Scientist: The target is a LysR family transcriptional regulator from Pseudomonadota, possibly a single domain: MESALCLRYRQCEIRACALVEPAAGEGLELGALYLPLAVVCWRDAQGRHEVHLPDPKHHVLRHDTDALRISIALAKRFIDTKLVGTCMPAG

The starting antibody Fv is: VH: QVQLVQSGAEVKKPGASVKVSCKASGYTSRAFYIHWVRQAPGQGLEWVGWILFVYGYPFYAQKFRGRVTMTRDTSISTAYMELSRLRSDDTAVYYCARIDPGPGRRGLALGPWGRGTLVTVSS VL: QAVLTQPPSVSGAPGQRVTISCTGSSSNIDAGDAVHWYQQLPGTAPKLLIYENNKRPSGVPDRFSGSKSGTSASLAITGLQAEDEADYYCQSYDLSLDAIVFGGGTQLTVL

In silico complex, binder last:
């Protein structure tokens, strides 16, 4: 039920996810809701690494593509601010 | 409406750990984040972090990374905050809070709040 | 020091108008992030007073209002009443810290 998009950015791997929020409670719900999550993978001299990046601003989206867009932005910000010059292709 | 019921006051010695609980009840039709905020006696509010309840993903303020763990039990609608290696300056009321369930966009607005759990750290 | 700066105290007489400032920076208030305000009565948990800069939750009287401009936000209270005597906190999100940040709090005294 989750959507994901895989891409490369600055020699890191990104798995951008749209987590499905289950329909809740009584009443009519308008489809599924989606939450952004990014997974960044990279390799350095210490081996392969992976980090999960939940959305600090708590976006809740009606369309998975909007959540994926935010997930990509989270991943790119992490790579640009924390990993510049360290990434190698993950194995 | 949503109510947040917190566990009772705790007295701890330096170096110990404390685990505070926050049971959410009532209406839960939106995305569900539990935030933890503390307030030392006579001081202001300090954000500790949050947990995305359904998936169990936490996010911690930098100051607390390495000492705080946030977990949850979905079967009893309860979130937990555990703080380890306690110091006297961890003495505070620890609040849980979530996004106001009212209509419209709320962003990171916190409410409702629990009544707080006093944690006292003293020798 | 609190990331957001508030006056430590303000005072006013019943019926008057007071304002409480909240000064931040380009990494928080000015970055387009919404400002929220909380009222904390003595011995109680904080209560959401204003959200998304200028919106009131149900049950908050319209004599409470909020605004935001540049790196600053303001809470205004008109028709001041004795029960408004409380501590008031502003909140924003700081992009540099990746954190929710609060003001240091303002103690309102009603004379």
């Amino acid at each position: 039920m989750e959507s994901a998009l895989c891409l490369r950015y600055r020699q890191c791997e990104i798995r951008a996810c749209a987590l499905v929020e289950p329909a809740a409670g009584e009443g009519l719900e308008l489809g599924a809701l989606y939450l952004p999550l990014a997974v960044v993978c990279w390799r350095d001299a210490q081996g392969r690494h992976e980090v999960h990046l939940p959305d600090p601003k708590h976006h809740v989206l009606r369309h998975d593509t909007d959540a994926l867009r935010i997930s990509i932005a989270l991943a790119k910000r992490f790579i640009d601010t924390k990993l510049v010059g360290t990434c190698m292709p993950a194995g | 409406q949503v109510q947040l019921v917190q566990s009772g006051a705790e007295v701890k010695k330096p170096g110990a750990s404390v685990k505070v609980s926050c049971k959410a009840s009532g209406y839960t039709s939106r995305a569900f984040y539990i935030h933890w905020v503390r307030q030392a006696p006579g001081q202001g509010l300090e954000w500790v972090g949050w947990i995305l309840f359904v998936y169990g993903y936490p996010f911690y303020a930098q100051k607390f990374r390495g000492r705080v763990t946030m977990t949850r039990d979905t079967s009893i609608s309860t979130a937990y905050m555990e703080l380890s290696r306690l110091r006297s300056d961890d003495t505070a009321v620890y609040y849980c809070a979530r996004i106001d369930p009212g209509p419209g966009r709320r962003g990171l607005a916190l409410g409702p709040w629990g009544r707080g759990t006093l944690v006292t750290v003293s020798s | 020091q609190a990331v957001l700066t508030q006056p430590p105290s303000v005072s006013g007489a019943p019926g008057q108008r007071v304002t409480i400032s909240c000064t931040g920076s380009s990494s928080n208030i000015d970055a387009g992030d919404a400002v929220h305000w909380y009222q904390q009565l003595p011995g109680t948990a904080p209560k959401l007073l204003i959200y998304e800069n200028n919106k009131r939750p149900s049950g908050v009287p319209d004599r409470f209002s909020g605004s935001k401009s540049g790196t600053s936000a303001s809470l205004a209270i008109t028709g001041l009443q004795a029960e408004d005597e409380a501590d008031y906190y502003c909140q924003s999100y700081d992009l540099s810290l990746d954190a929710i940040v609060f003001g240091g709090g303002t103690q309102l005294t009603v004379l």

Where do they meet?

Colleague: Around the target loop from P54 to H58, strand residues L19, V20, L35 and L37, and R77 in a helix. Target residues have no prefix; H: and L: mark the antibody's heavy and light chains, each numbered sequentially. All structures and outcomes here are computed, and none is measured.

Scientist: What does I to A at position H:99 do?

Colleague: It scores below the start. In CDR-H3, H:I99 rests against H58, which alanine is probably too short to reach. The variant's pose is uncertain, though.

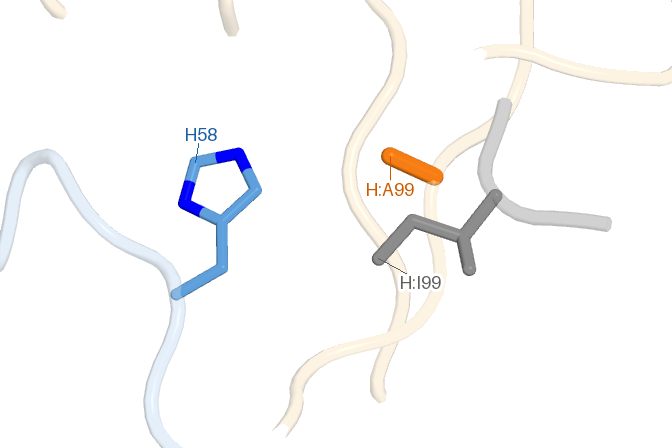
I to A at H:99 near H58, overlaid on the earlier pose, with the old side chain gray, the new orange and target residues blue. Here and below, any dashes link polar atoms that lie close in one sampled model; only those that persist from model to model count as bonds in the text.

Scientist: And Y to M at H:55, Y to L at H:57 and L to H at H:108 together?

Colleague: Predicted affinity decreases. In the start, H:Y55 touches L19 and hydrogen-bonds to the V20 backbone, H:Y57 meets L37, and H:L108 lies against K57 and H58. The variant cannot be placed reliably, and no single mutation can be blamed.

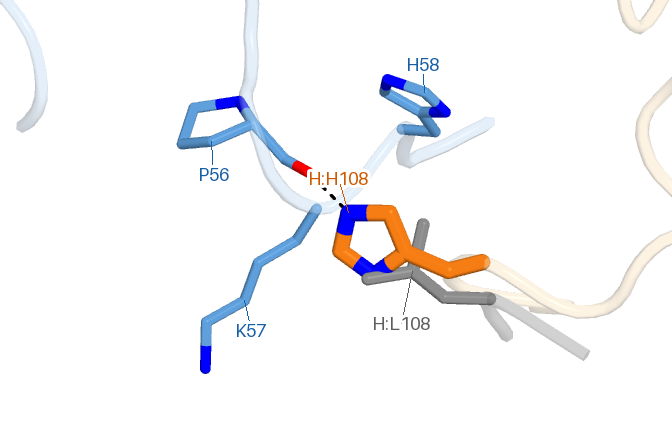
L to H at H:108, with P56, K57 and H58.

Scientist: What about T to R at H:28, in CDR-H1?

Colleague: By the model, that is less likely to bind than the start. Threonine only grazes A24, and the arginine variant has no dependable pose, so the contacts leave this unexplained.

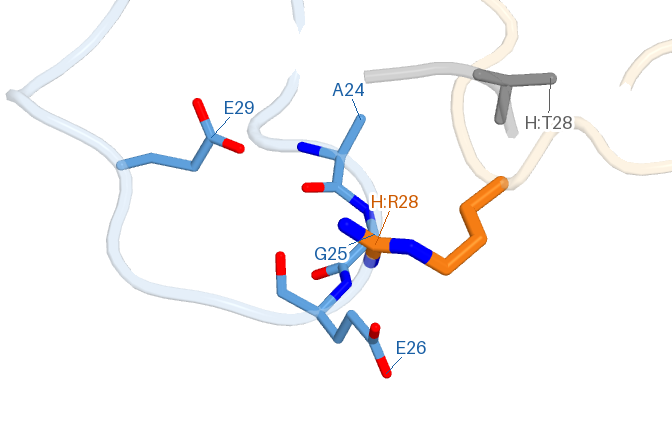
T to R at H:28, overlaid on the earlier pose near A24, G25, E26 and E29.

Scientist: How does Y to F at L:93 fare?

Colleague: It scores above the start and becomes the running best. Either ring in CDR-L3 sits against P56 and K57, so the hydroxyl seems unnecessary. The gain may lie elsewhere: H:P101 reaches V60, L:D98 reaches P56, and H:R105 hydrogen-bonds to the K57 backbone, although H:H35 loses its packing against H58.

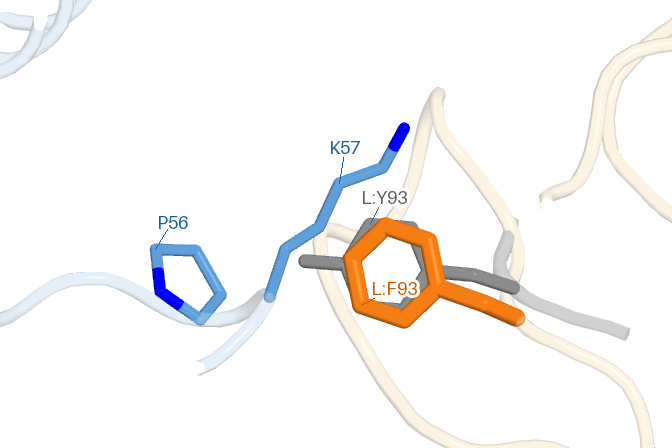
Y to F at L:93, beside P56 and K57.

Scientist: And the same swap, Y to F, at H:57?

Colleague: That scores below the running best. This CDR-H2 ring keeps L37, H52 and P54 but loses L19, which the hydroxyl perhaps helps it reach. Contacts around H58 and V60 also rearrange, so the cause is uncertain.

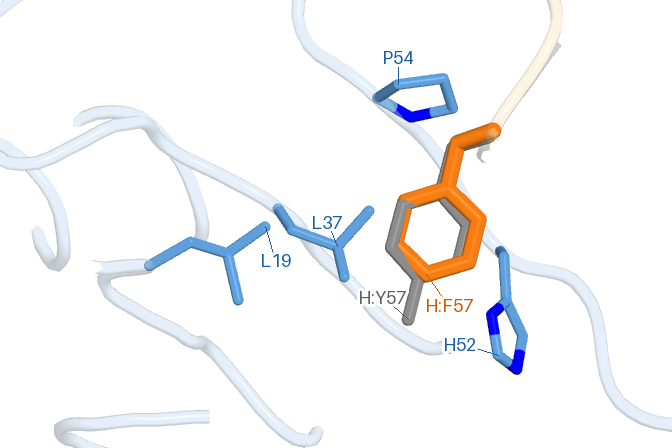
Y to F at H:57, among L19, L37, H52 and P54.

Scientist: What happens with L to G at H:108?

Colleague: Predicted affinity decreases sharply, and no reliable pose emerges. Glycine removes the side chain that covers K57 and H58, and may also loosen CDR-H3.

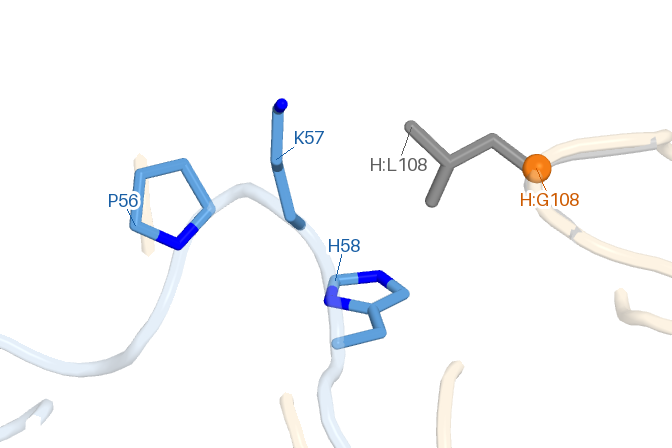
L to G at H:108, overlaid on the earlier pose beside P56, K57 and H58.

Scientist: Suppose a trial combines W to P at H:50, L to S at H:108 and D to W at L:33.

Colleague: It scores far below the running best, and the antibody shifts. H:W50 spans P54, D55, P56 and H58, whereas proline meets only H58. Serine merely brushes H58, and L:W33 lies against K57 and H59 where aspartate makes a salt bridge to K57. Lost packing and lost charge pairing could both contribute.

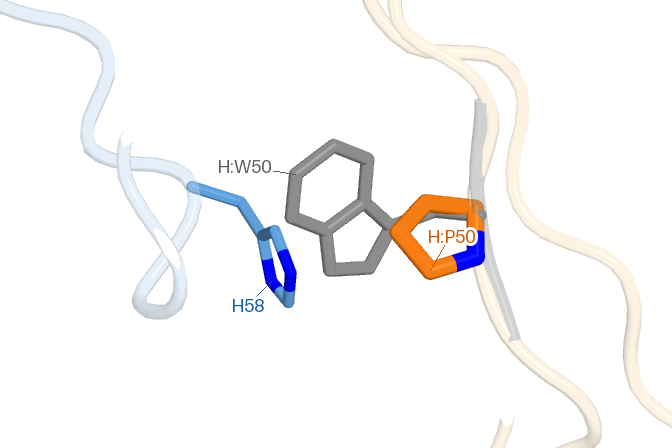
W to P at H:50 near H58, with the old binder overlaid on the new pose.

Scientist: What of S to R at L:96?

Colleague: Predicted affinity is essentially unchanged, so serine stays. It scarcely reaches R77, and arginine finds no stable partner. Contacts from H:V54 to P22 and H:P101 to V60 disappear at no evident cost.

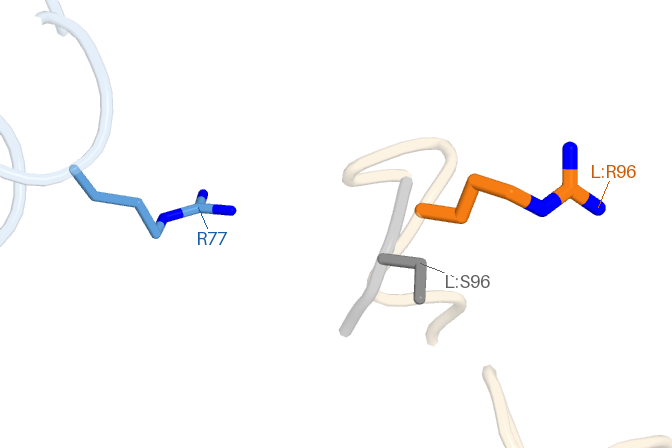
S to R at L:96, near R77.

Scientist: And Y to D at H:33?

Colleague: The model makes this far less likely to bind. The CDR-H1 tyrosine lies against H58, and a short, charged aspartate presumably cannot replace that aromatic surface. There is no trustworthy pose to confirm it.

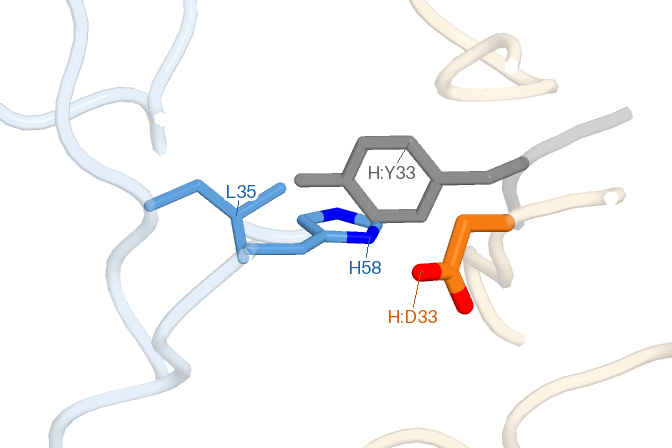
Y to D at H:33, with L35 and H58.

Scientist: How about L to D at L:95?

Colleague: Predicted affinity increases, and the mutation joins L:F93 in the running best. Leucine hydrogen-bonds to R77 through its own backbone; aspartate instead forms a salt bridge with K57, whose positive charge plausibly suits an acidic neighbor. Meanwhile H:P101 gains H58 and H:P103 gains V60, while H:W50 loses P56 and H:R105 loses its bond to K57.

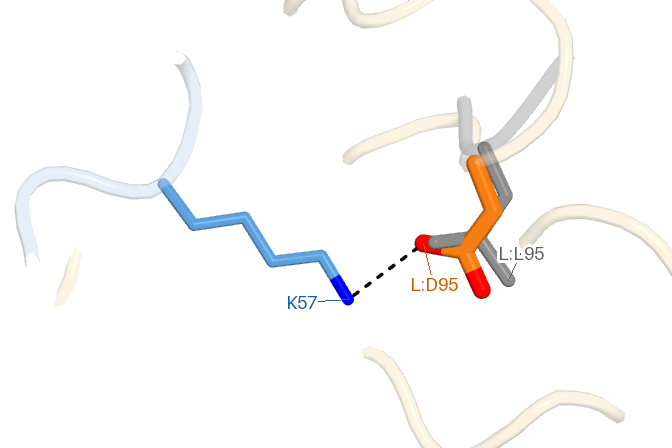
L to D at L:95, beside K57.

Scientist: What comes of R to S at H:30, with Y to F at both H:33 and H:57?

Colleague: Together they score far below the running best. Serine gives up arginine's salt bridge to E21 and its contact with A24. H:F33 still meets H58, H:F57 again loses L19, and both newly gained proline contacts go. The H:57 mutation is unfavorable alone in an earlier trial, but each one's share here is unclear.

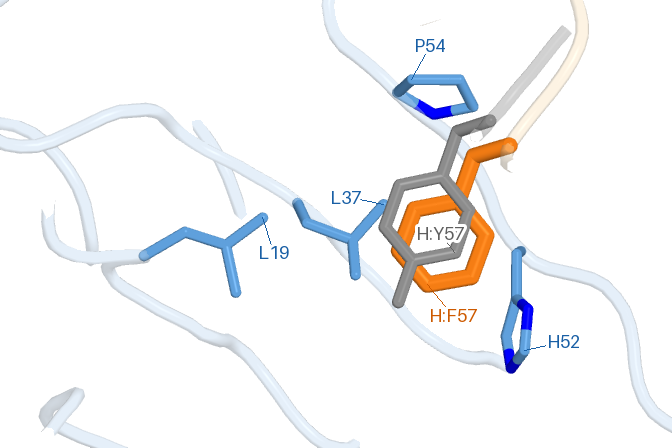
Y to F at H:57, with L19, L37, H52 and P54.

Scientist: And L to W at H:52?

Colleague: It scores about level with the running best, which keeps leucine. Tryptophan extends the contact from L35 to L19, L37 and P54, and CDR-H1 gains hydrogen bonds to V20 and E21. However, H:Y55 loses its V20 bond, H:Y57 loses L19 and H:A31 loses E21, so gains and losses may cancel.

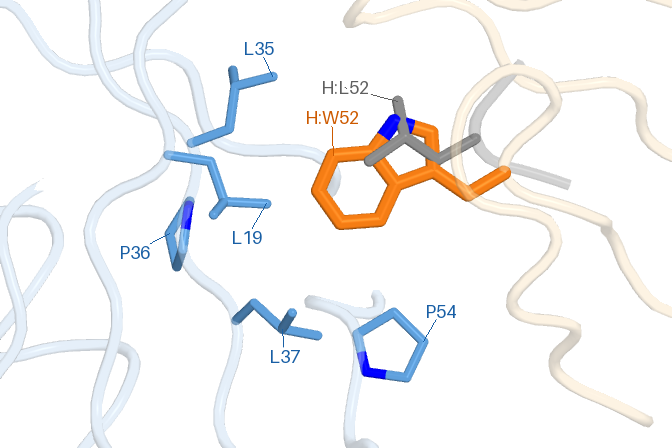
L to W at H:52, among L19, L35, P36, L37 and P54.

Scientist: What does R to L at H:30 do?

Colleague: There is a large decrease in predicted affinity. Like serine, leucine loses E21 and A24, and again H:P101 leaves H58 and H:P103 leaves V60. This suggests that a long, positive side chain suits the acidic E21, and may help seat the other loops.

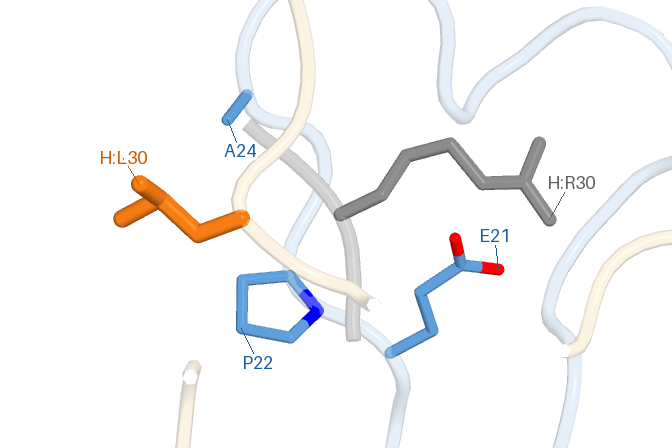
R to L at H:30, near E21, P22 and A24.

Scientist: And Y to R at H:55?

Colleague: It scores below the running best. Arginine preserves the L19 contact and the V20 backbone bond, and adds a salt bridge to E2. The contacts don't explain the drop, but an extra charge pair evidently guarantees nothing.

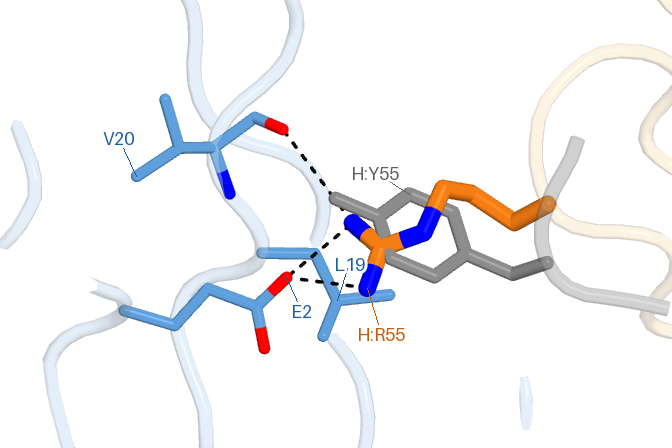
Y to R at H:55, with E2, L19 and V20.

Scientist: How do V to S at H:54, Y to I at H:57 and D to G at L:30 fare together?

Colleague: By the model, this variant is more likely to bind, and all three enter the running best. Serine trades valine's contact with P22 for a hydrogen bond to E21. Isoleucine keeps L37 and P54 but drops L19 and H52, and neither residue at L:30 steadily touches the target. H:F59 gains P54 as H:W50 loses D55. The new hydrogen bond may offset lost packing, but no mutation is isolated.

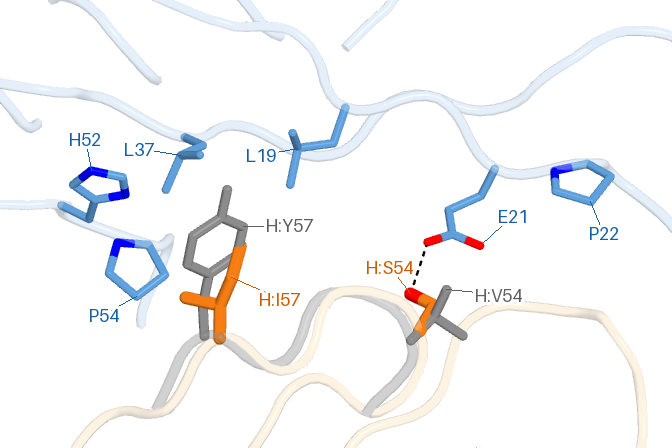
Y to I at H:57 and V to S at H:54, with L19, E21, P22, L37, H52 and P54.

Scientist: What about W to R at H:50, L to Y at H:52 and L to V at H:108?

Colleague: Predicted affinity decreases greatly, and the pose moves. Arginine meets P56 in place of P54 and H58, tyrosine meets P54 in place of L35, and valine keeps only K57. H:H35 also loses its hydrogen bond to H58. Uncovering that histidine is a plausible cause, though the mutations' effects cannot be separated.

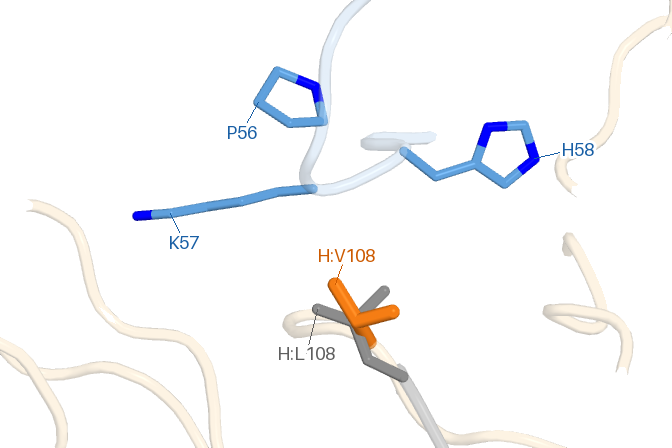
L to V at H:108, beside P56, K57 and H58.

Scientist: Which design is best overall?

Colleague: The one with Y to F at L:93, L to D at L:95, V to S at H:54, Y to I at H:57 and D to G at L:30. It scores far above the start, with a confidently predicted interface: VH: QVQLVQSGAEVKKPGASVKVSCKASGYTSRAFYIHWVRQAPGQGLEWVGWILFSYGIPFYAQKFRGRVTMTRDTSISTAYMELSRLRSDDTAVYYCARIDPGPGRRGLALGPWGRGTLVTVSS VL: QAVLTQPPSVSGAPGQRVTISCTGSSSNIGAGDAVHWYQQLPGTAPKLLIYENNKRPSGVPDRFSGSKSGTSASLAITGLQAEDEADYYCQSFDDSLDAIVFGGGTQLTVL

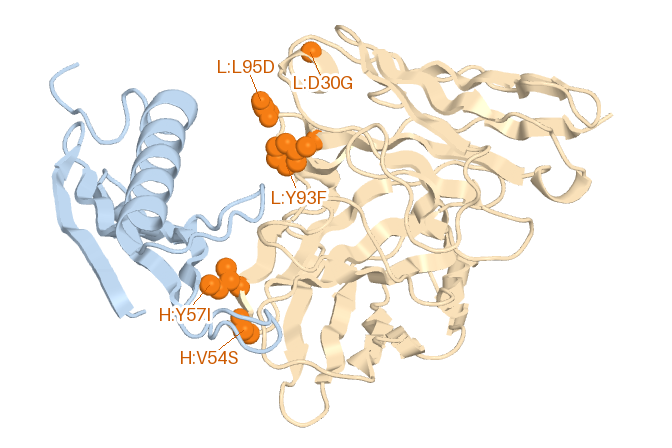
The final complex, with the target pale blue, the binder pale orange and side chains that differ from the start as orange spheres.

Scientist: So what does this target want from a binder?

Colleague: The predictions favor enclosing H58 with the aromatic H:Y33 and H:W50 and the bulky aliphatic H:I99 and H:L108, plus a hydrogen bond from H:H35. They favor phenylalanine at L:93 against P56 and K57, and acidic partners for the basic residues: L:D33 and L:D95 for K57, L:D98 for R77.

Along the strands, the best model sets hydrophobic H:L52, H:Y55 and H:I57 against L35, L19 and L37, with a small polar H:S54 for E21. Arginine is also favored at H:30, although its salt bridge is not among the final model's contacts. The predictions argue against replacing that arginine, putting arginine at H:28 or H:55, and shrinking or charging the hydrophobic side chains around H58.